The target is an anti-sigma factor antagonist from Streptomyces: MNDIPREDRPNHLSVEPRVVDGVLVVAVEGEIDHDVKDVLSQALLFDDRAPAPPRIVADLSGVSFMDSSGVNVFVTAHRRVSGAQGWLRIAGAQESVVRLLRLVGIDEIISCHATVQEALNA

The starting binder is a nanobody (VHH) of 118 residues: QVQLVESGGGMVQPGGSLRLSCAASGFTISDYLMSWVRRAPGKGPEWVSTISGGSGYTNYADSVKGRFTISRDNAKNTLYLQMNSLKPEDTALYYCAAFLSIDYFGHWGQGTQVTVSS

Predicted structure:
């Protein structure tokens, strides 16, 4: 209700977690807007009882759109992960998403990589 | 419907201060990154500052670092920009912005004029 309406709002956001060498890789597909912010936020949670710091790669190669509520989810997740001595990296973001991250100055705190493999090896 | 209303602009001498406000309605700013953007006469939009919804993250353009402070009051759904040590080059129409659509120039208020002159 509090979001700007979009015609034919696709509420489909798919998140597919997998673990690669102790790194949580979250593959995200669809459009990230306010309606799905909680789904995205939950996918970036980690077990703070785990002995190792959280290491997360958000694979945004399947994301065609993100608004500033989505960017806010990533900033919040980044703070939580960093507070637990871990890291959060973005991989595969399309041109429109990279432009938004740059416009709001978030690319300076959350590193963005062209591929998941590059994000894993950073 | 989304609405952003800026206020607090005016005329001030170099070295002076102003505090801008942006009242938002139709959405909850605590869920969004919010920004200030300005347009000097005859120029395109220039990003000034960004603040996160609840994480305490802020960032500033180099031209205003150390002089401007962005803040928000989520209970009042209002964004602020404290502008100190103002210079003539800060003269511009100031907008608050929420990037809510694919068109990254889409949701601005009407702006509030800041004029810094002797």
């Amino acid at each position: 209700m509090n979001d700007i309406p979009r015609e034919d709002r696709p509420n489909h956001l798919s998140v597919e977690p997998r673990v690669v060498d102790g790194v949580l890789v979250v593959a995200v597909e669809g459009e990230i807007d306010h309606d799905v912010k909680d789904v995205l936020s939950q996918a970036l949670l980690f077990d703070d009882r785990a002995p190792a710091p959280p290491r997360i790669v958000a694979d945004l190669s399947g994301v065609s759109f993100m608004d500033s509520s989505g960017v806010n989810v990533f900033v919040t997740a980044h703070r939580r992960v960093s507070g637990a001595q871990g890291w959060l990296r973005i991989a595969g973001a399309q041109e429109s998403v990279v432009r938004l991250l740059r416009l709001v100055g978030i690319d300076e705190i959350i590193s963005c990589h062209a591929t998941v493999q590059e994000a894993l090896n950073a | 419907q989304v609405q952003l209303v800026e206020s607090g602009g005016g005329m001030v001498q170099p070295g002076g201060s102003l505090r801008l406000s942006c009242a938002a309605s139709g959405f909850t700013i605590s869920d969004y990154l919010m920004s200030w953007v300005r347009r000097a006469p005859g120029k395109g939009p220039e990003w000034v500052s960004t603040i996160s919804g609840g994480s305490g993250y802020t960032n500033y353009a180099d031209s205003v670092k150390g002089r401007f402070t962005i803040s928000r009051d989520n209970a009042k759904n209002t964004l602020y920009l404290q502008m100190n040590s103002l210079k003539p080059e800060d003269t511009a129409l100031y907008y608050c912005a929420a990037f809510l659509s694919i068109d990254y120039f889409g949701h601005w208020g009407q702006g509030t004029q800041v004029t810094v002159s002797s």

Residues are numbered sequentially along each chain, not by an antibody scheme. The site is largely helical, with a hydrophobic patch formed by target V71, V75, L100, V104, I106 and I109. Around it lie the target's polar S68, S69 and N72, charged K37, R79 and E108, and loops carrying H34 and F65. The nanobody reaches this surface with all three of its binding loops, CDR1, CDR2 and CDR3.

Every structure and every effect on binding here is computed rather than measured. Each mutant is built from and compared with the template, meaning the best design so far.

## Mutant 1: S55Q

What happens when S55Q lengthens a small polar side chain in CDR2?

Result: Predicted binding is sharply reduced. Binder S55 hydrogen bonds to target R79 through its backbone, which glutamine could in principle do too. The mutant has no reliable modelled pose, so the contacts leave the loss unexplained, and the template keeps serine.

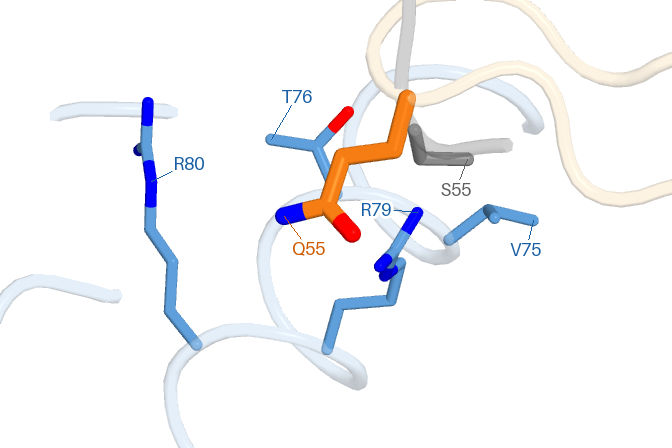
S55Q overlaid on the template's pose, with the old side chain gray, the new one orange, and target V75, T76, R79 and R80 blue. In every panel, a dashed line is a polar contact in that particular model; the text counts only contacts that most of the models share.

## Mutant 2: S52I + F99I + I102A

How does the binder respond to S52I in CDR2 together with F99I + I102A in CDR3?

Result: The modelled interaction gets much weaker, and the template stays. Binder F99 rests against target L100 and V104, and binder I102 against target F65, while S52 only grazes the site. Shrinking both CDR3 side chains may cost hydrophobic packing, but the mutant cannot be placed with confidence and no single mutation can be blamed.

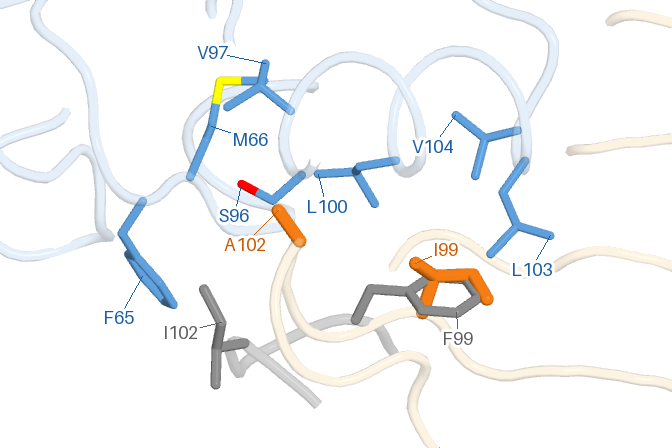
F99I + I102A near target F65, L100, L103 and V104.

## Mutant 3: D31Q

What does D31Q, which trades a CDR1 acid for a longer, neutral amide, do?

Result: It is predicted to be very damaging and is dropped. Binder D31 hydrogen bonds to target H34 and lies against K37, whereas the mutant finds no dependable pose. A short, negative side chain plausibly suits this histidine and lysine better.

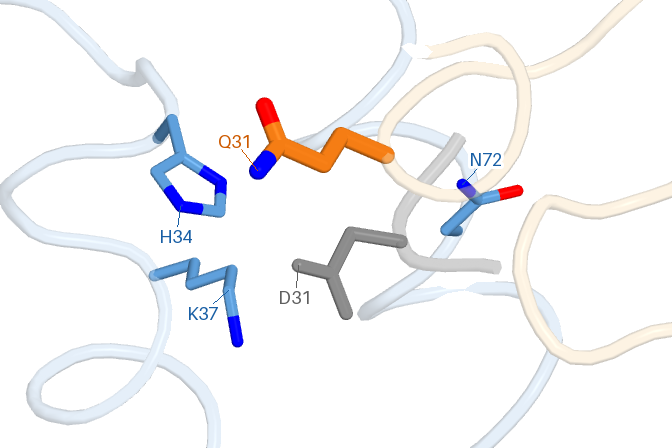
D31Q beside target H34, K37 and N72.

## Mutant 4: G26D

What follows when G26D puts an acid at the start of CDR1?

Result: Predicted binding is improved, and G26D joins the template. Binder G26 brushes target N2 and D3, and D26 makes no lasting contact at all. Elsewhere, binder Y57 gains a hydrogen bond to the backbone of target V104, while binder N59 loses one to target E108. The contacts offer no clear explanation, though an indirect effect on loop shape is possible.

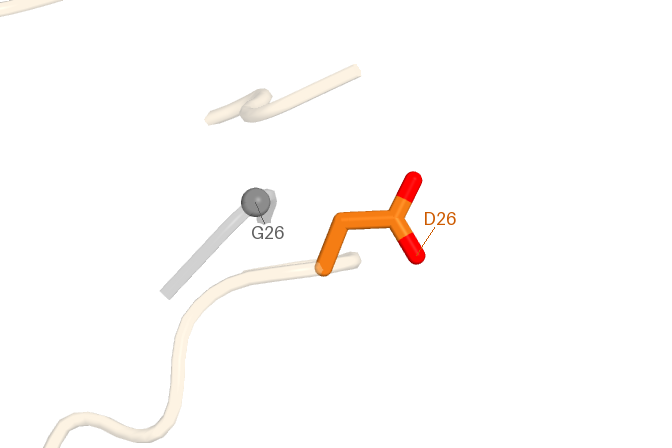
G26D, with no target residue near enough to be drawn.

## Mutant 5: Y32R

How does Y32R, exchanging a CDR1 ring for a positive charge, fare?

Result: It is predicted to weaken binding greatly, so Y32 stays. The tyrosine sits against target H34 and S69, and with arginine the model settles on no clear arrangement. A flexible, charged chain may be a poor substitute for that flat packing surface.

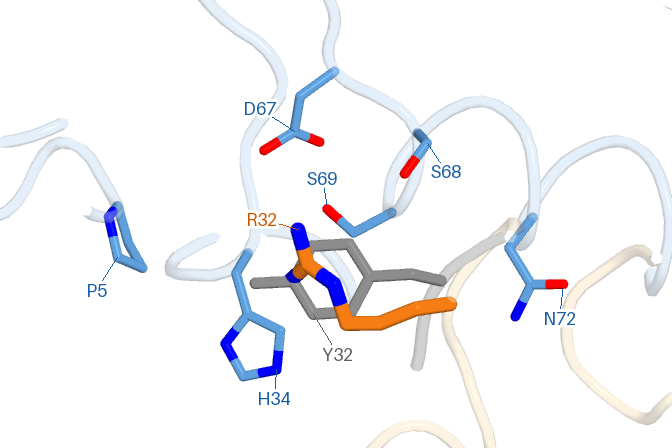
Y32R overlaid on the template's pose, near target H34, D67, S68 and S69.

## Mutant 6: L33T + S52L + G56E

What is the effect of L33T in CDR1 combined with S52L + G56E in CDR2?

Result: Predicted binding falls steeply, and none of the three is kept. Binder L33 nestles among target V71, N72, V104 and I106, with its backbone bonded to S68. Binder S52 makes only glancing contact, and the G56 backbone bonds to target R79. A smaller, more polar threonine may underfill the leucine's niche, but with three changes and no trustworthy pose, that is a guess.

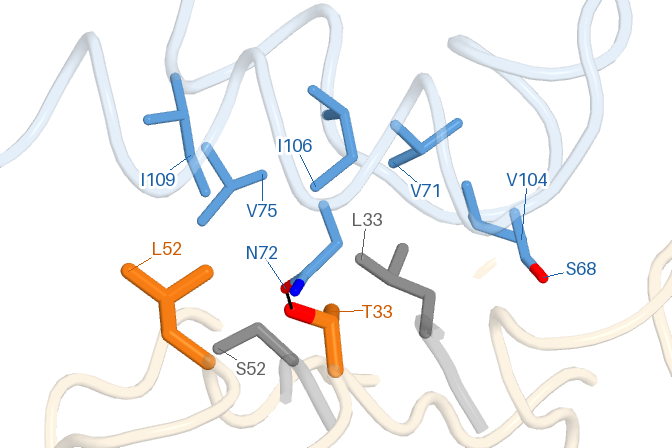
L33T + S52L among target S68, V71, N72, V75, V104 and I106.

## Mutant 7: D31S + Y32S + T50R

Where do two CDR1 serines and a CDR2 arginine, D31S + Y32S + T50R, take the design?

Result: The modelled interaction gets far weaker, leaving the template as it is. In this template, binder D31 forms a salt bridge with target K37, Y32 leans on target H34 and S69, and T50 meets target V104. The mutant's placement is uncertain. Lost charge pairing, lost ring packing or a bulky charge beside valine could each contribute.

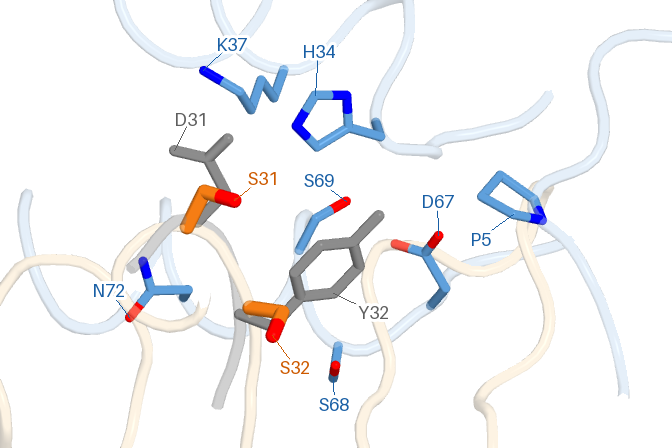
D31S + Y32S overlaid on the template's pose, near target H34, K37, S69 and N72.

## Mutant 8: I102L

What changes when I102L moves a side-chain branch in CDR3?

Result: Predicted binding is essentially unchanged. Binder I102 has no persistent contact in the current template, while leucine reaches target S96. That contact brings no evident benefit, and the template retains isoleucine.

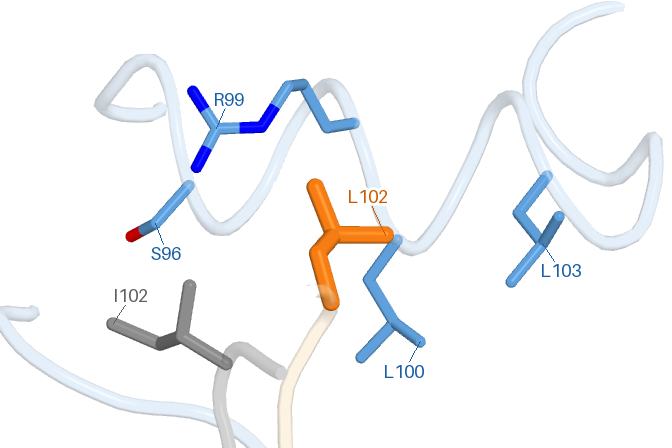
I102L, with the template overlaid on the new pose, near target S96, R99, L100 and L103.

## Mutant 9: Y32H + F99Y + I102T

How do the more polar side chains of Y32H + F99Y + I102T affect CDR1 and CDR3?

Result: Together they are predicted to be highly damaging and are discarded. Binder H32 gives up tyrosine's packing with target H34 but hydrogen bonds to S68 and the S69 backbone. Binder Y99 keeps its backbone bond to target S68 yet loses L103, and T102 touches target F65. Binder L33 and Y57 also shed hydrogen bonds, to target S68 and V104 respectively. The new polar contacts apparently do not repay what is disturbed.

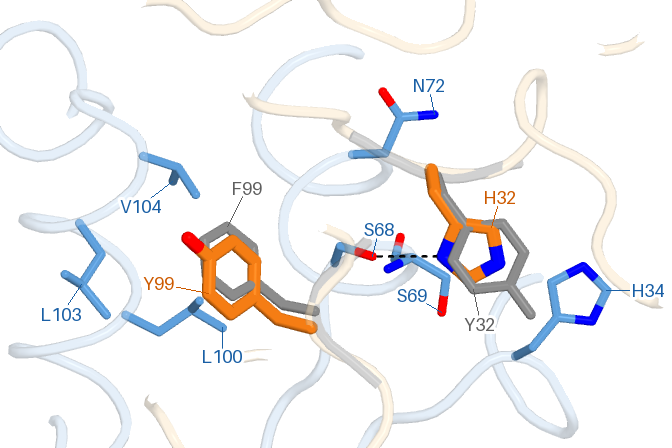
Y32H + F99Y near target H34, S68, S69, L100, L103 and V104.

## Mutant 10: Y57K

What does Y57K, placing lysine in CDR2, do to the interface?

Result: Predicted binding is greatly reduced, and the template holds. Binder Y57 covers target V75, I106 and I109 and hydrogen bonds to the backbones of V104 and G105. The lysine mutant yields no convincing pose, suggesting that this hydrophobic surface prefers a broad ring to a charged chain.

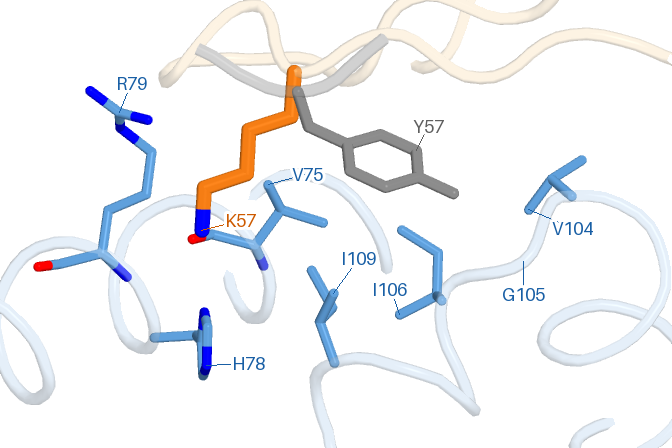
Y57K overlaid on the template's pose, near target V75, R79, I106 and I109.

## Mutant 11: G56K + Y57E + N59P

How does a wider rewrite of CDR2, G56K + Y57E + N59P, turn out?

Result: This set is predicted to weaken binding severely and is not carried forward. In the template, binder G56 bonds to target R79, Y57 covers the hydrophobic patch, and N59 bonds to the target V104 backbone. No reliable pose emerges for the mutant. Lysine may repel R79, glutamate may suit the patch poorly, and proline cannot donate a hydrogen bond.

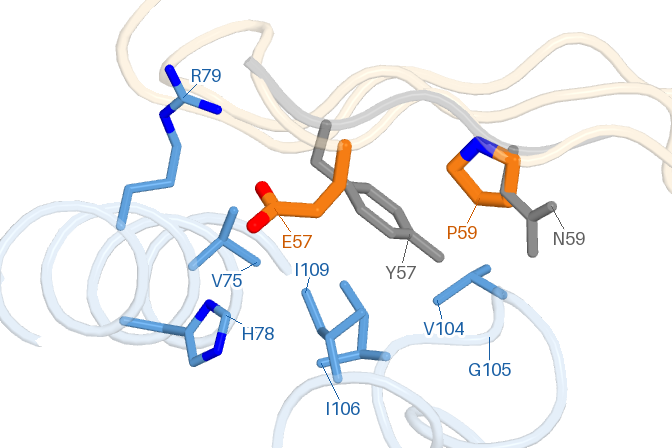
Y57E + N59P overlaid on the template's pose, near target V75, R79, V104, G105 and I106.

## Mutant 12: G56D + Y57W + L100A

What comes of pairing G56D + Y57W in CDR2 with L100A in CDR3?

Result: The modelled interaction gets much stronger, and all three mutations enter the template. Binder D56 keeps the backbone bond to target R79 and adds packing and a salt bridge with it. Binder W57 lacks tyrosine's hydrogen bonds but lies across target G105, I106 and I109.

Binder A100 settles against target F65 and D67, which leucine only skimmed. Next to it, binder S101 gains hydrogen bonds to the target M66 backbone, and binder N59 regains target E108. The smaller alanine may let CDR3 move closer, although the gain cannot be divided among the mutations.

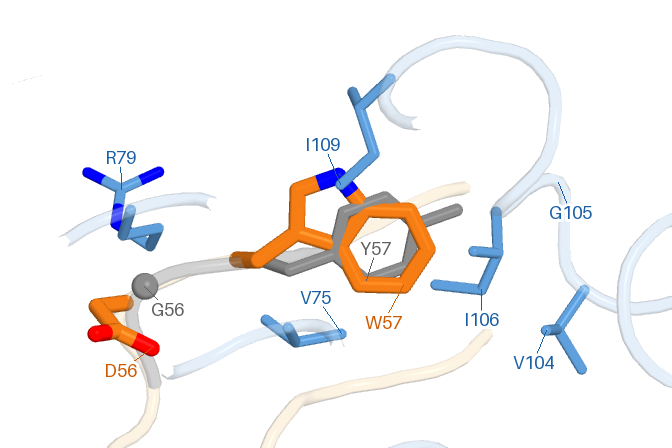
G56D + Y57W beside target V75, R79, G105, I106 and I109.

## Mutant 13: L33F + A100G + S101G

What do a CDR1 ring and two CDR3 glycines, L33F + A100G + S101G, bring?

Result: Predicted binding drops a long way, so the template stands. Binder F33 touches target V71 and V104 but loses leucine's contacts with N72 and I106 and its backbone-to-backbone bond with S68. The glycines hardly reach the target, giving up the bonds to its M66 and the packing with its S96, V97 and L100. A looser CDR3 may be part of the cause.

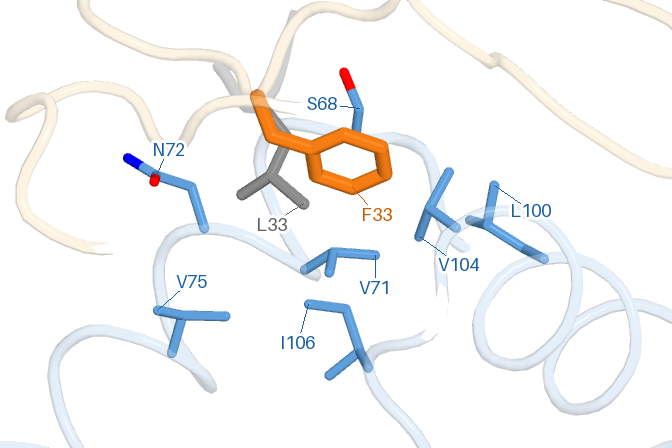
L33F among target S68, V71, N72, V104 and I106.

## Mutant 14: S30G + S35R + A100D

How does the design take S30G + S35R in CDR1 with A100D in CDR3?

Result: The combination is predicted to be strongly damaging and is set aside. Binder positions 30 and 35 make only faint contact before and after, and D100 still meets target F65 and D67. CDR3 gains some contacts, but binder W47 and T50 both lose target V104, and W47 also loses L103. Arginine may crowd that region, or the new acid may repel target D67.

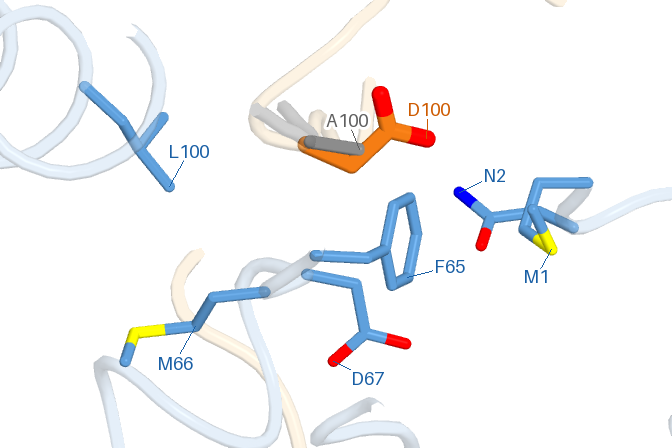
A100D near target F65, M66 and D67.

## Mutant 15: L33F + S101A + F105K

What if L33F comes with S101A + F105K in CDR3?

Result: The modelled interaction is far weaker, and the template is unchanged. This time binder F33 keeps leucine's contacts and adds target V75 and V104. Binder A101 retains the backbone pairing with target M66 but lacks serine's side-chain bond, and K105 loses phenylalanine's contact with target F65. Binder W47 and N59 also let go of target V104, and F99 of target L100. These scattered losses seem to outweigh the extra packing.

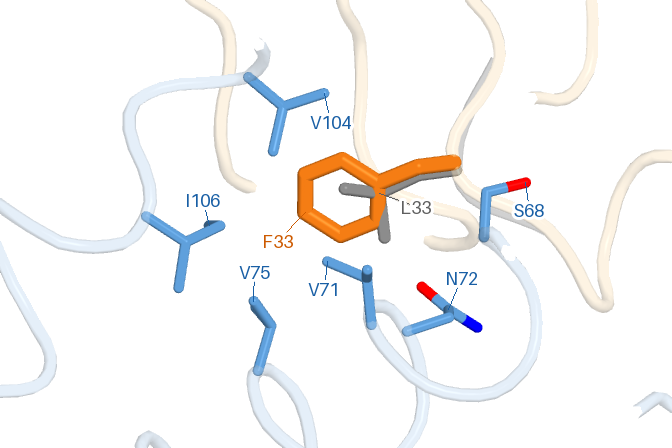
L33F beside target S68, V71, N72, V75, V104 and I106.

## Mutant 16: W57Y + A100L + I102V

What happens when W57Y + A100L + I102V restores two starting residues and trims another in CDR3?

Result: Predicted binding is reduced, and the template remains. Binder Y57 recovers its bonds to the target V104 and G105 backbones, binder L100 contacts target F65 and D67, and position 102 shifts from target F65 to R99 and L103. The bonds from binder S101 to target M66 and from N59 to target E108 disappear. This fits the idea that a small residue at binder position 100 helps seat CDR3, without isolating it.

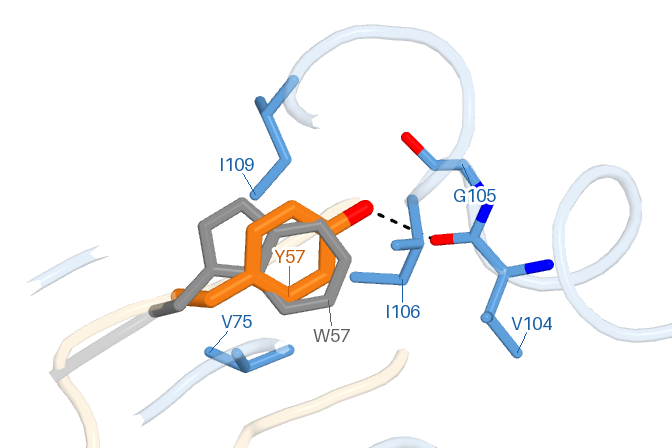
W57Y near target V75, V104, G105, I106 and I109.

## The final design

The best design carries G26D + G56D + Y57W + L100A, with a confidently modelled interface and predicted binding far stronger than at the start: QVQLVESGGGMVQPGGSLRLSCAASDFTISDYLMSWVRRAPGKGPEWVSTISGGSDWTNYADSVKGRFTISRDNAKNTLYLQMNSLKPEDTALYYCAAFASIDYFGHWGQGTQVTVSS

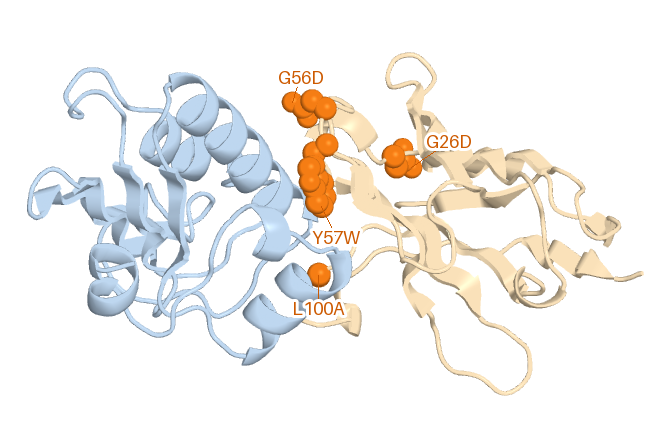
The final complex, with the target pale blue, the binder pale orange, and the side chains of G26D + G56D + Y57W + L100A as orange spheres.

## What this target wants

The predictions favor covering the target's hydrophobic patch with binder L33, F99 and an aromatic residue at 57, supported by T50 and framework W47. The backbones of L33 and F99 anchor this arrangement on target S68.

At the rim, they favor short acids facing positive charges: binder D31 by target H34 and K37, and D56 against target R79. Tyrosine is the best residue tried at binder position 32, and serine beats glutamine at 55. Binder D26 helps for reasons the contacts do not reveal.

In CDR3, the preferred pattern is a small A100, an S101 bonded to the target M66 backbone, and hydrophobic residues at 102 and 105 against target F65. The evidence for D56, W57 and A100 applies to them as a group.

The predictions argue against positive charges in place of the binder's rings at 32 and 57, and against removing the acid at 31. Less certainly, since these changes come only in combinations, they also disfavor replacing L33, F99 or S101.